# Fitting a nanobody to a winged helix-turn-helix domain

An arginine stands near the end of a target helix, with an isoleucine on one side and another arginine on the other. It marks the site addressed here by a 126-residue nanobody. The target is a winged helix-turn-helix domain-containing protein from Pseudomonadota, possibly just one domain of it. All structures and outcomes here are computed, and none has been tested in the laboratory.

Target sequence: VWADGVQLILKRRELALIESLIRRAGRVIQRASLIDEVYGFDDEISSNTLDSHISRLRAKLAEANAGVAIHPVRGVGYILDHD

Starting nanobody: QVQLVESGGGPVEAGGSLRLSCAASGRTSSIYLMAWFRQAPGKEREFLSVLLWSLGIASIADSVKGRFTMSRDPAKITVYLQMNGLKPEDTAVYYCAAISRKNYNYVQSPSDYDDWGQGTQVTVSS

Predicted structure:
Amino acid sequence: VWADGVQLILKRRELALIESLIRRAGRVIQRASLIDEVYGFDDEISSNTLDSHISRLRAKLAEANAGVAIHPVRGVGYILDHD
Amino acid sequence: QVQLVESGGGPVEAGGSLRLSCAASGRTSSIYLMAWFRQAPGKEREFLSVLLWSLGIASIADSVKGRFTMSRDPAKITVYLQMNGLKPEDTAVYYCAAISRKNYNYVQSPSDYDDWGQGTQVTVSS
């Protein structure tokens, strides 16, 4: 994926996360829902794993000047919106 | 402000494939999101997919995931819906839509889309 001449390289989980967030842009997605959709029930997932992947994805979007941002919603989950 | 024109619909046998196109014109620099919806007779419009224009990243609704994919050609300002493994229940009018503003509520809600194409009929026979 390319943005503004900077190659945006997303790992498998990061791509799955942004795809889940994009199709629900404008809505807060609960942490449990993101975990279910992206990691599957069979994966060993701590809450820190989701937050770490989101943090890396947020940094990559900002670095690429992608025009979107992921915002944490305290105690609930995450929302993708324009920046 | 943005004009959208779908093409590529028509009759197709079950199991077949079609690729729909939606060419955008007008104030296309303002496009933020583009989406595909469909409407079967007697039903409400169903969200199928959305594409974030700035990155070219698309996401597909669960109901058609694995069979449909969405893509774009930025040079032609055109999005595509590739439909494989078509079934009679896919028979519908397929619509392309665009959001050209930042203050939408929900990408799956038809009421949030600023511009719509005329639609293209897809008819899947058994």

Numbering runs sequentially along each chain and follows no antibody scheme. Every edit is in the binder, and each variant is built on and compared with the best design so far, called the baseline.

## CDR2 and the target helix

What does L to S at position 52, in CDR2, do?

Result: Predicted affinity falls sharply. Binder L52 lies against target I22 and V68, whereas the serine variant cannot be placed reliably. A small polar side chain probably leaves this hydrophobic pair poorly covered.

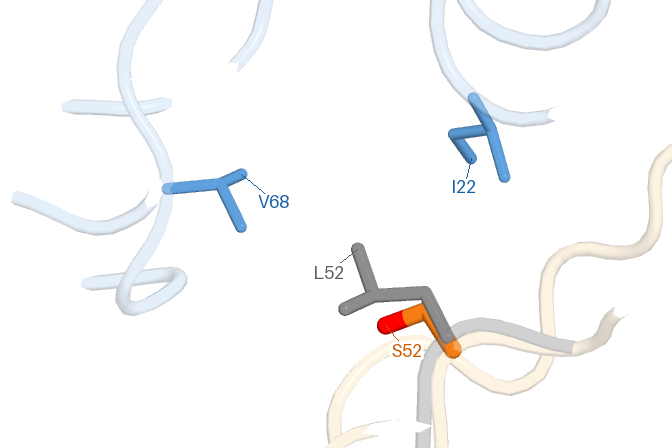
L to S at position 52, overlaid on the baseline pose near target I22 and V68, with the old side chain gray, the new one orange and target residues blue. Here and below, any dashes link polar atoms that lie close in one sampled model; the text goes by what most predictions agree on, which may be fewer bonds.

How does I to G at position 57, also in CDR2, fare?

Result: It comes out far behind in the prediction. Binder I57 rests on target V1, I18 and I22, and with glycine the binding position becomes uncertain. Removing the side chain likely costs hydrophobic burial and may loosen the backbone.

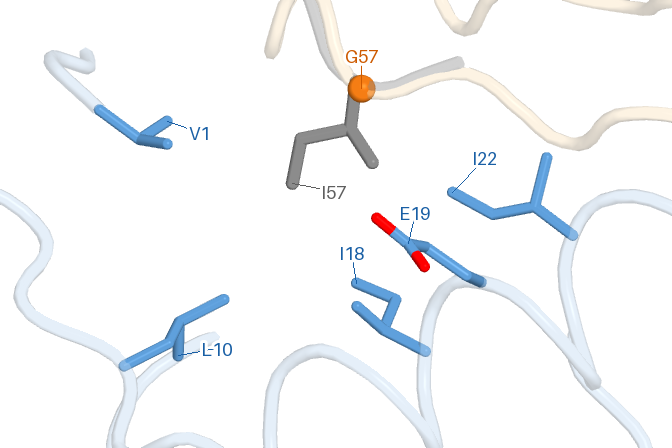
I to G at position 57, overlaid on the baseline pose near target V1, I18 and I22.

What follows from S to Y at position 59 in CDR2, with N to Y at position 105 in CDR3?

Result: The pair brings a predicted loss. Binder S59 hydrogen-bonds to target R23 and the backbone of E19, while tyrosine keeps only R23. Binder Y105 settles against target A25 and G26, which the asparagine only grazed, but binder F47 and V50 lose contact with the helix. Crowding at 59 is plausible, though neither edit is isolated.

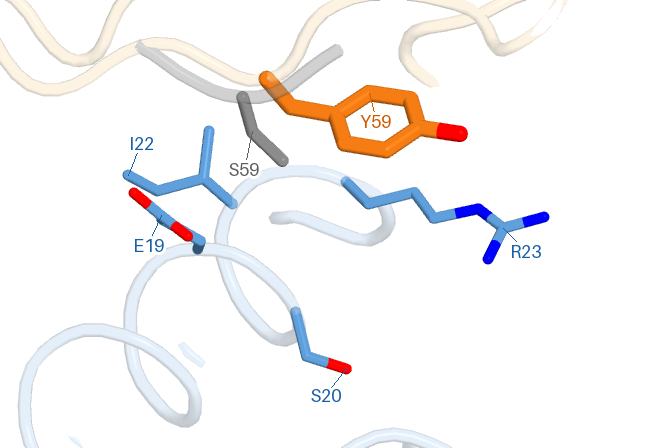
S to Y at position 59, with target E19, I22 and R23.

What about L to P at position 52?

Result: The predicted loss is large, and no dependable complex emerges. Proline is nonpolar, but it probably lacks leucine's reach toward target I22 and V68, and it constrains the backbone.

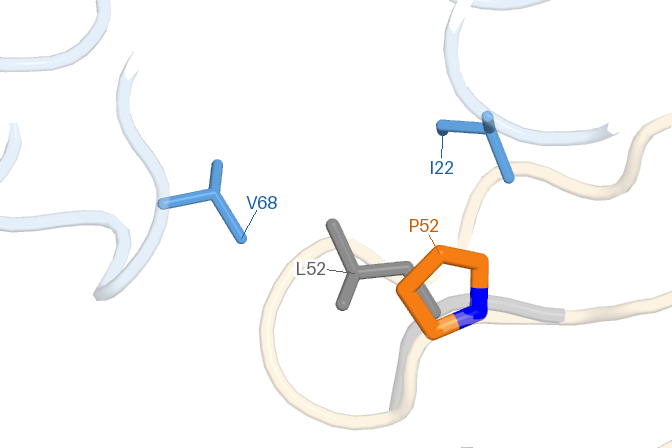
L to P at position 52, overlaid on the baseline pose near target I22 and V68.

## The three CDRs around the site

In CDR3, what do Y to M at position 106 and V to A at position 107 do together?

Result: Predicted affinity falls. Binder Y106 lies against target R24 and R27, but methionine touches only R27. Binder V107 covers target R23, R24 and A25, whereas alanine retains only R23, and its backbone hydrogen bond moves there from A25. Either loss of coverage could matter.

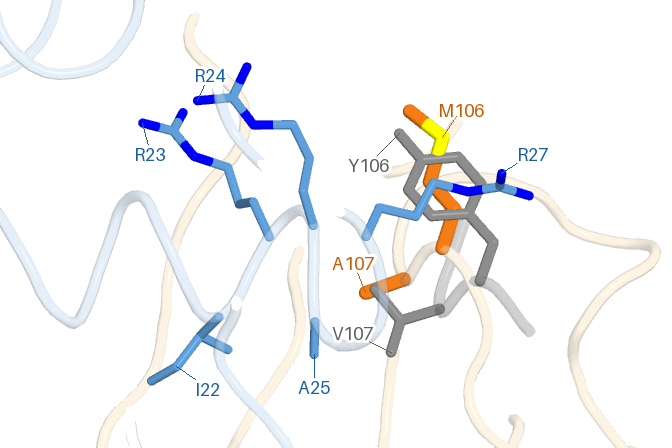
Y to M at position 106 and V to A at position 107, with target R23, R24, A25 and R27.

How do V to L at position 50 and S to N at position 54, both in CDR2, compare with the baseline?

Result: They come out well behind in the prediction, with no trustworthy placement. Binder V50 sits against target I22 and R23, and binder S54 hydrogen-bonds to the backbone of target A66. Both replacements are larger, and either might disturb a close fit.

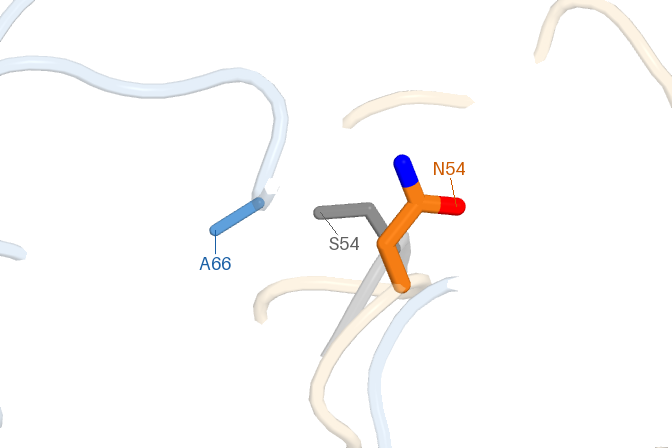
S to N at position 54, with target A66.

What happens with Y to K at position 32, in CDR1?

Result: Predicted affinity rises, and this variant becomes the baseline. Binder Y32 touches target V68 and H82 and hydrogen-bonds to the H82 backbone. Lysine makes no consistent contact, and binder V50 also loses target R23, so the contacts do not explain the gain.

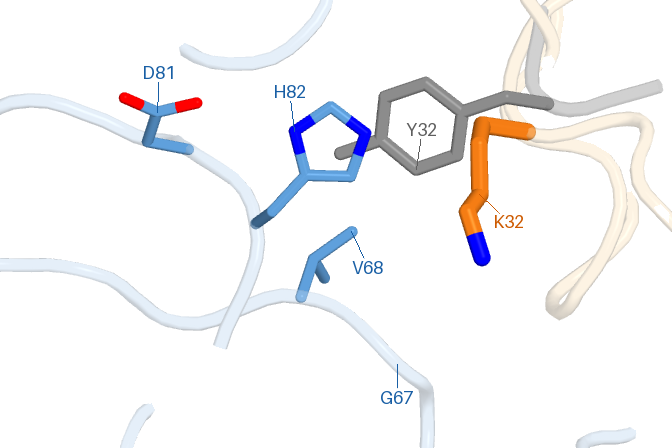
Y to K at position 32, with target G67, V68, D81 and H82.

What comes of S to T at position 54 with S to D at position 59?

Result: A large predicted loss follows, and the binding position is unresolved. The binder's serines hydrogen-bond to the backbones of target A66 and E19, respectively. Aspartate might attract target R23, but it also puts negative charge beside E19. This variant cannot separate the two edits.

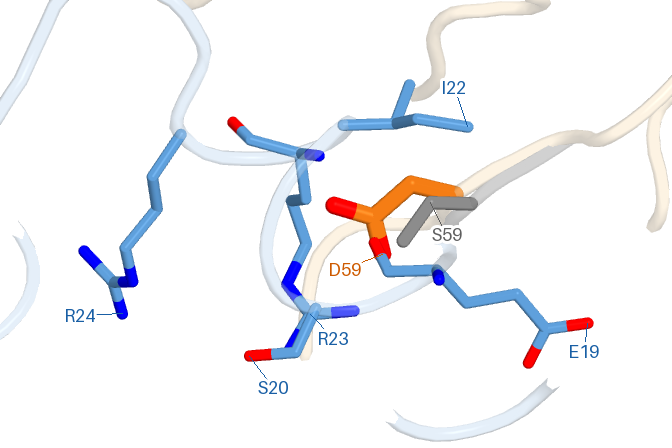
S to D at position 59, overlaid on the baseline pose near target E19, I22 and R23.

How does Y to E at position 106 fare?

Result: Predicted affinity falls steeply. Glutamate forms a salt bridge with target R27 but gives up the ring's packing against R24 and R27. Binder V107 loses its backbone hydrogen bond to target A25, and binder F47 leaves target R23. An exposed charge pair apparently cannot replace the aromatic surface.

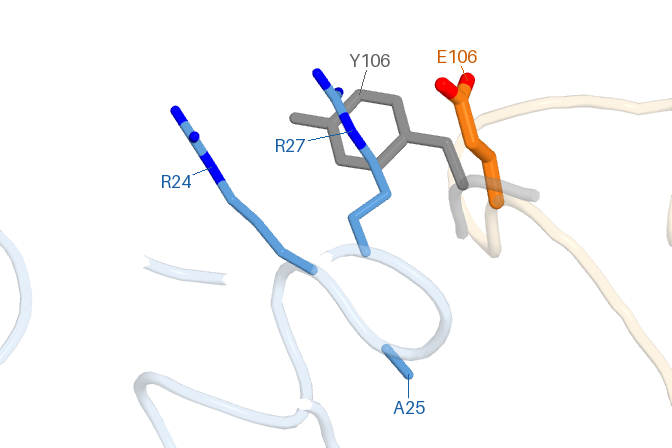
Y to E at position 106, with target R24, A25 and R27.

What does S to A at position 59 do?

Result: It comes out ahead in the prediction and is carried forward. Alanine gives up serine's hydrogen bonds but nestles against target E19, I22 and R23. Binder F47 loses target R23, while the backbone of binder I60 gains a hydrogen bond to it. Binder L33 and K102 also reach target H82 and D83, respectively. A methyl group may let the surfaces settle closer.

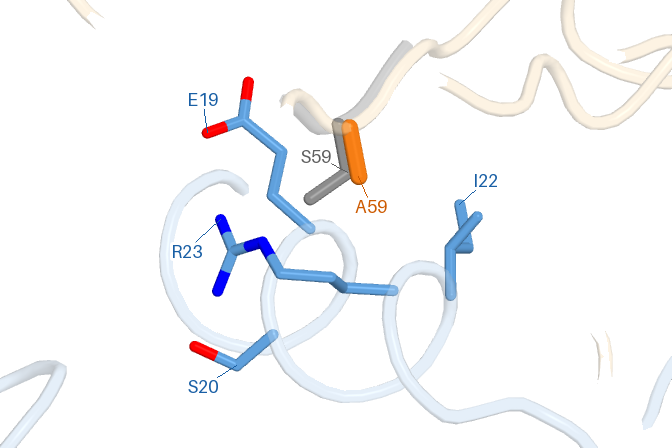
S to A at position 59, with target E19, I22 and R23.

## The helix end and the loop beyond it

What is the effect of V to Y at position 107?

Result: The variant trails far behind in the prediction and cannot be positioned with confidence. Binder V107 fits against target R24 and A25 and shares a backbone hydrogen bond with A25. Tyrosine is probably too bulky for so close an approach.

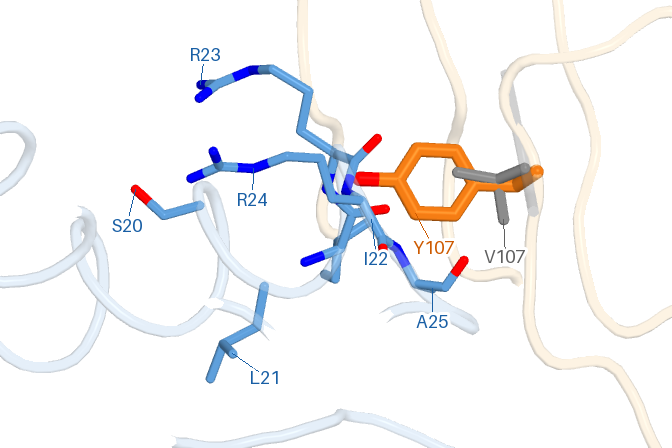
V to Y at position 107, overlaid on the baseline pose near target R23, R24 and A25.

What about A to N at position 59?

Result: Predicted affinity drops sharply, and the modelled complex is unreliable. An amide may fit poorly where binder A59 meets target E19, I22 and R23. Size alone is an incomplete explanation, since the earlier variant with tyrosine here keeps a defined placement.

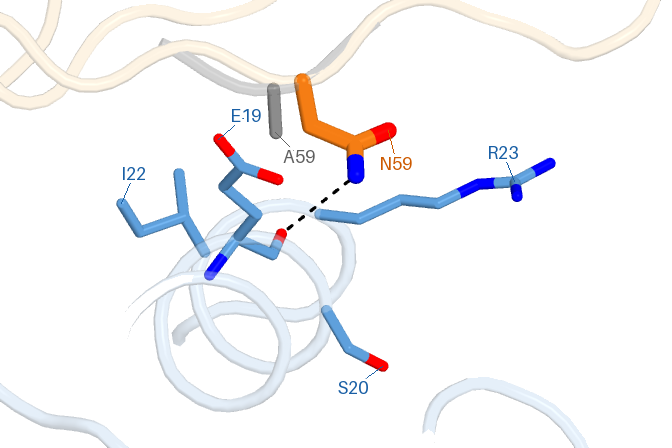
A to N at position 59, with target E19, I22 and R23.

How does Y to E at position 106 behave now that the baseline has A59?

Result: It is a predicted loss again, though a smaller one. Glutamate once more trades packing against target R24 and R27 for a salt bridge to R27. Binder Y104 shifts from target G26 toward D81, and the recently gained contacts of binder L33 and K102 disappear. Both baselines favor the ring.

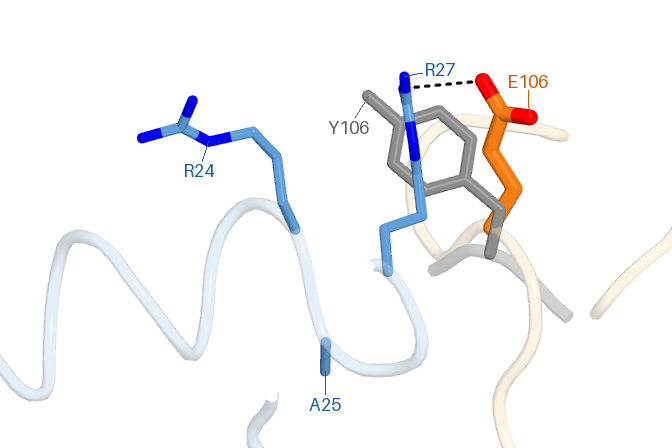
Y to E at position 106, with target R24, A25 and R27.

## The target strands and their neighbors

What do L to A at position 52 and A to P at position 58 do in CDR2?

Result: Predicted affinity falls a long way, and no clear placement remains. Binder L52 now spans target I22, V68 and H82, while binder A58 only brushes target E19. The loss fits the other replacements of L52, although proline could also distort the backbone.

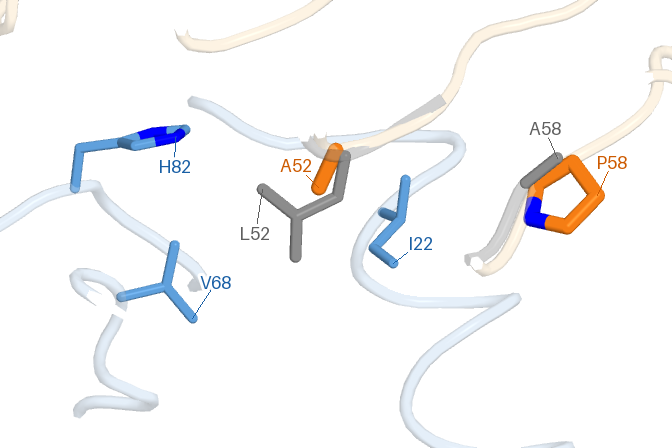
L to A at position 52 and A to P at position 58, overlaid on the baseline pose near target I22, V68 and H82.

What follows from N to R at position 103 with Y to F at position 104, in CDR3?

Result: The pair gives a predicted gain and becomes the baseline. Binder N103 has no lasting contact, whereas arginine lies against target H82 and hydrogen-bonds to it, taking over from binder Y104. Phenylalanine keeps target A25 and G26 and adds V68 and D81. Binder framework residue R72 also gains a salt bridge to target D4, while binder K32 and L33 leave H82 and binder S54 trades its hydrogen bond for packing against target A66. Dividing the polar and nonpolar roles may help, but neither edit can be credited alone.

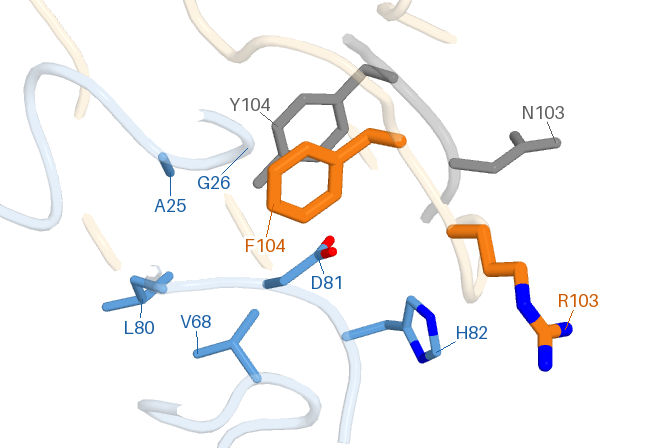
N to R at position 103 and Y to F at position 104, with target A25, G26, V68, D81 and H82.

## CDR3 and CDR2 on either side of the helix

How does V to L at position 107 fare?

Result: It comes out behind in the prediction. Leucine keeps touching target A25 but loses R24 and the backbone hydrogen bond. Binder K32 gains target V68 and H82, while binder V50, S54 and A59 each give up contact. The longer side chain seems to shift the whole fit.

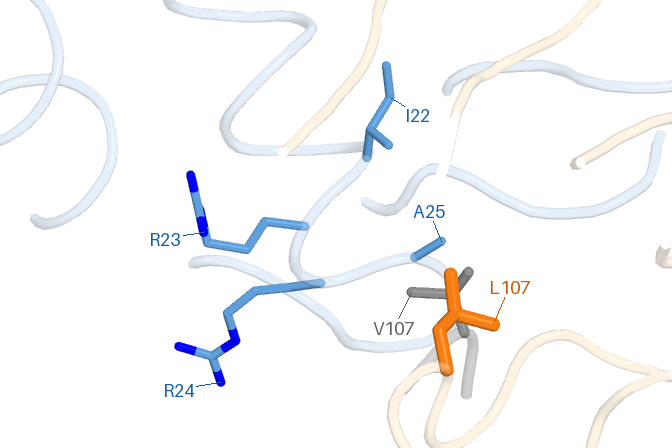
V to L at position 107, with target R23, R24 and A25.

What happens on going back, with A to S at position 59?

Result: Predicted affinity is essentially unchanged, and alanine stays. Serine restores the hydrogen bonds to target R23 and the E19 backbone but loses I22, and the salt bridge from binder R72 disappears. Alanine's earlier advantage appears to depend on the rest of the design.

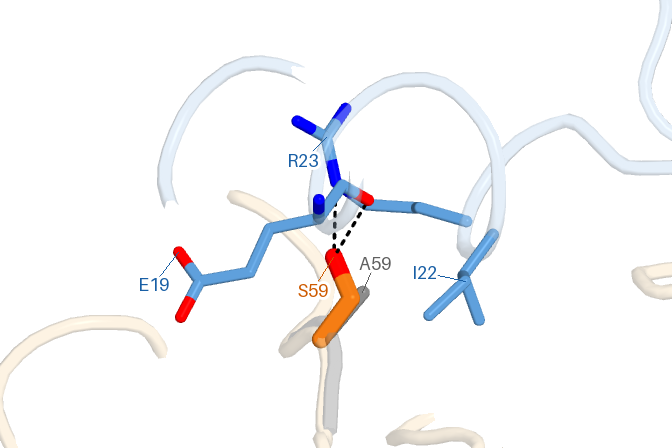
A to S at position 59, with target E19, I22 and R23.

What do F to Q at position 104 and Y to L at position 106 do?

Result: The predicted loss is large, leaving the complex ill defined. Binder F104 covers target A25, G26, V68 and D81, and binder Y106 covers target R24 and R27. Removing both rings probably strips away much of CDR3's packing surface, though their shares are unknown.

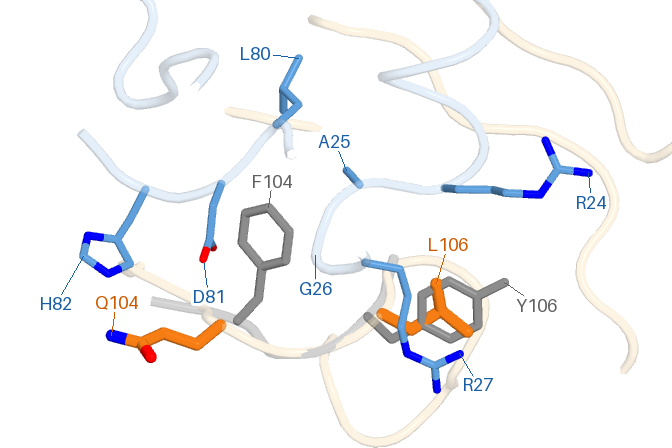
F to Q at position 104 and Y to L at position 106, overlaid on the baseline pose near target R24, A25, R27 and D81.

What does S to T at position 54 do alone?

Result: It comes out level in the prediction, so serine is kept. Both residues touch target A66. Binder L55 gains target A64, while binder R72 loses its salt bridge. This tolerance points to aspartate at 59 as the likelier problem in the earlier pairing, although the baseline has since changed.

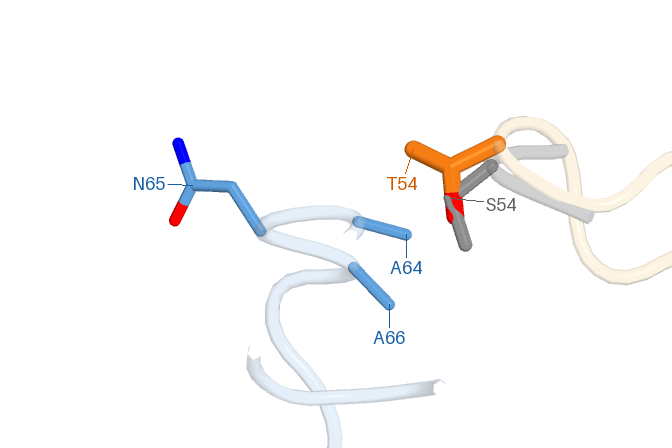
S to T at position 54, with target A64, N65 and A66.

## The whole interface

The best design carries Y to K at position 32, S to A at position 59, N to R at position 103 and Y to F at position 104. It comes out far ahead of the start in the prediction, with a confidently modelled interface.

Final nanobody: QVQLVESGGGPVEAGGSLRLSCAASGRTSSIKLMAWFRQAPGKEREFLSVLLWSLGIAAIADSVKGRFTMSRDPAKITVYLQMNGLKPEDTAVYYCAAISRKRFNYVQSPSDYDDWGQGTQVTVSS

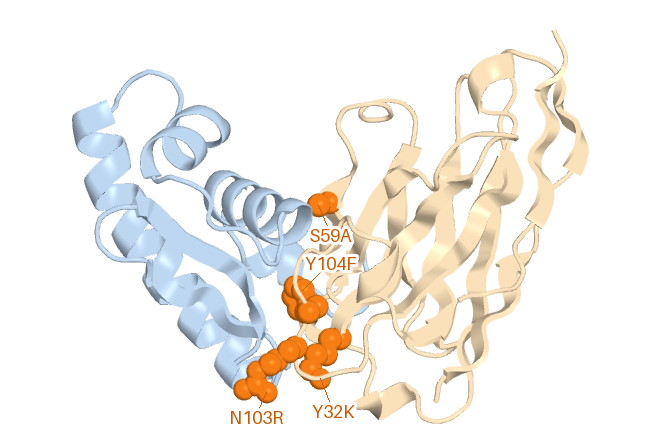
The final complex, with the target pale blue, the binder pale orange and the side chains that differ from the start shown as orange spheres.

The predictions favor hydrophobic cover around target I22, supplied by binder V50, L52 and I57, with L52 also reaching target V68. Beside target E19 and R23, they favor alanine or serine at binder position 59. Serine and threonine both suit position 54.

In CDR3, they favor tyrosine at 106 against target R24 and R27, and a compact valine at 107 whose backbone bonds to target A25. R103 and F104 are favored as a pair, with arginine engaging target H82 and the ring bridging loop and strands. Lysine is preferred to tyrosine at binder position 32, for reasons that remain unclear.

The predictions argue against shrinking L52 or I57, enlarging V107, placing asparagine or probably aspartate at 59, and exchanging the Y106 ring for a negative charge, even beside the target's arginines.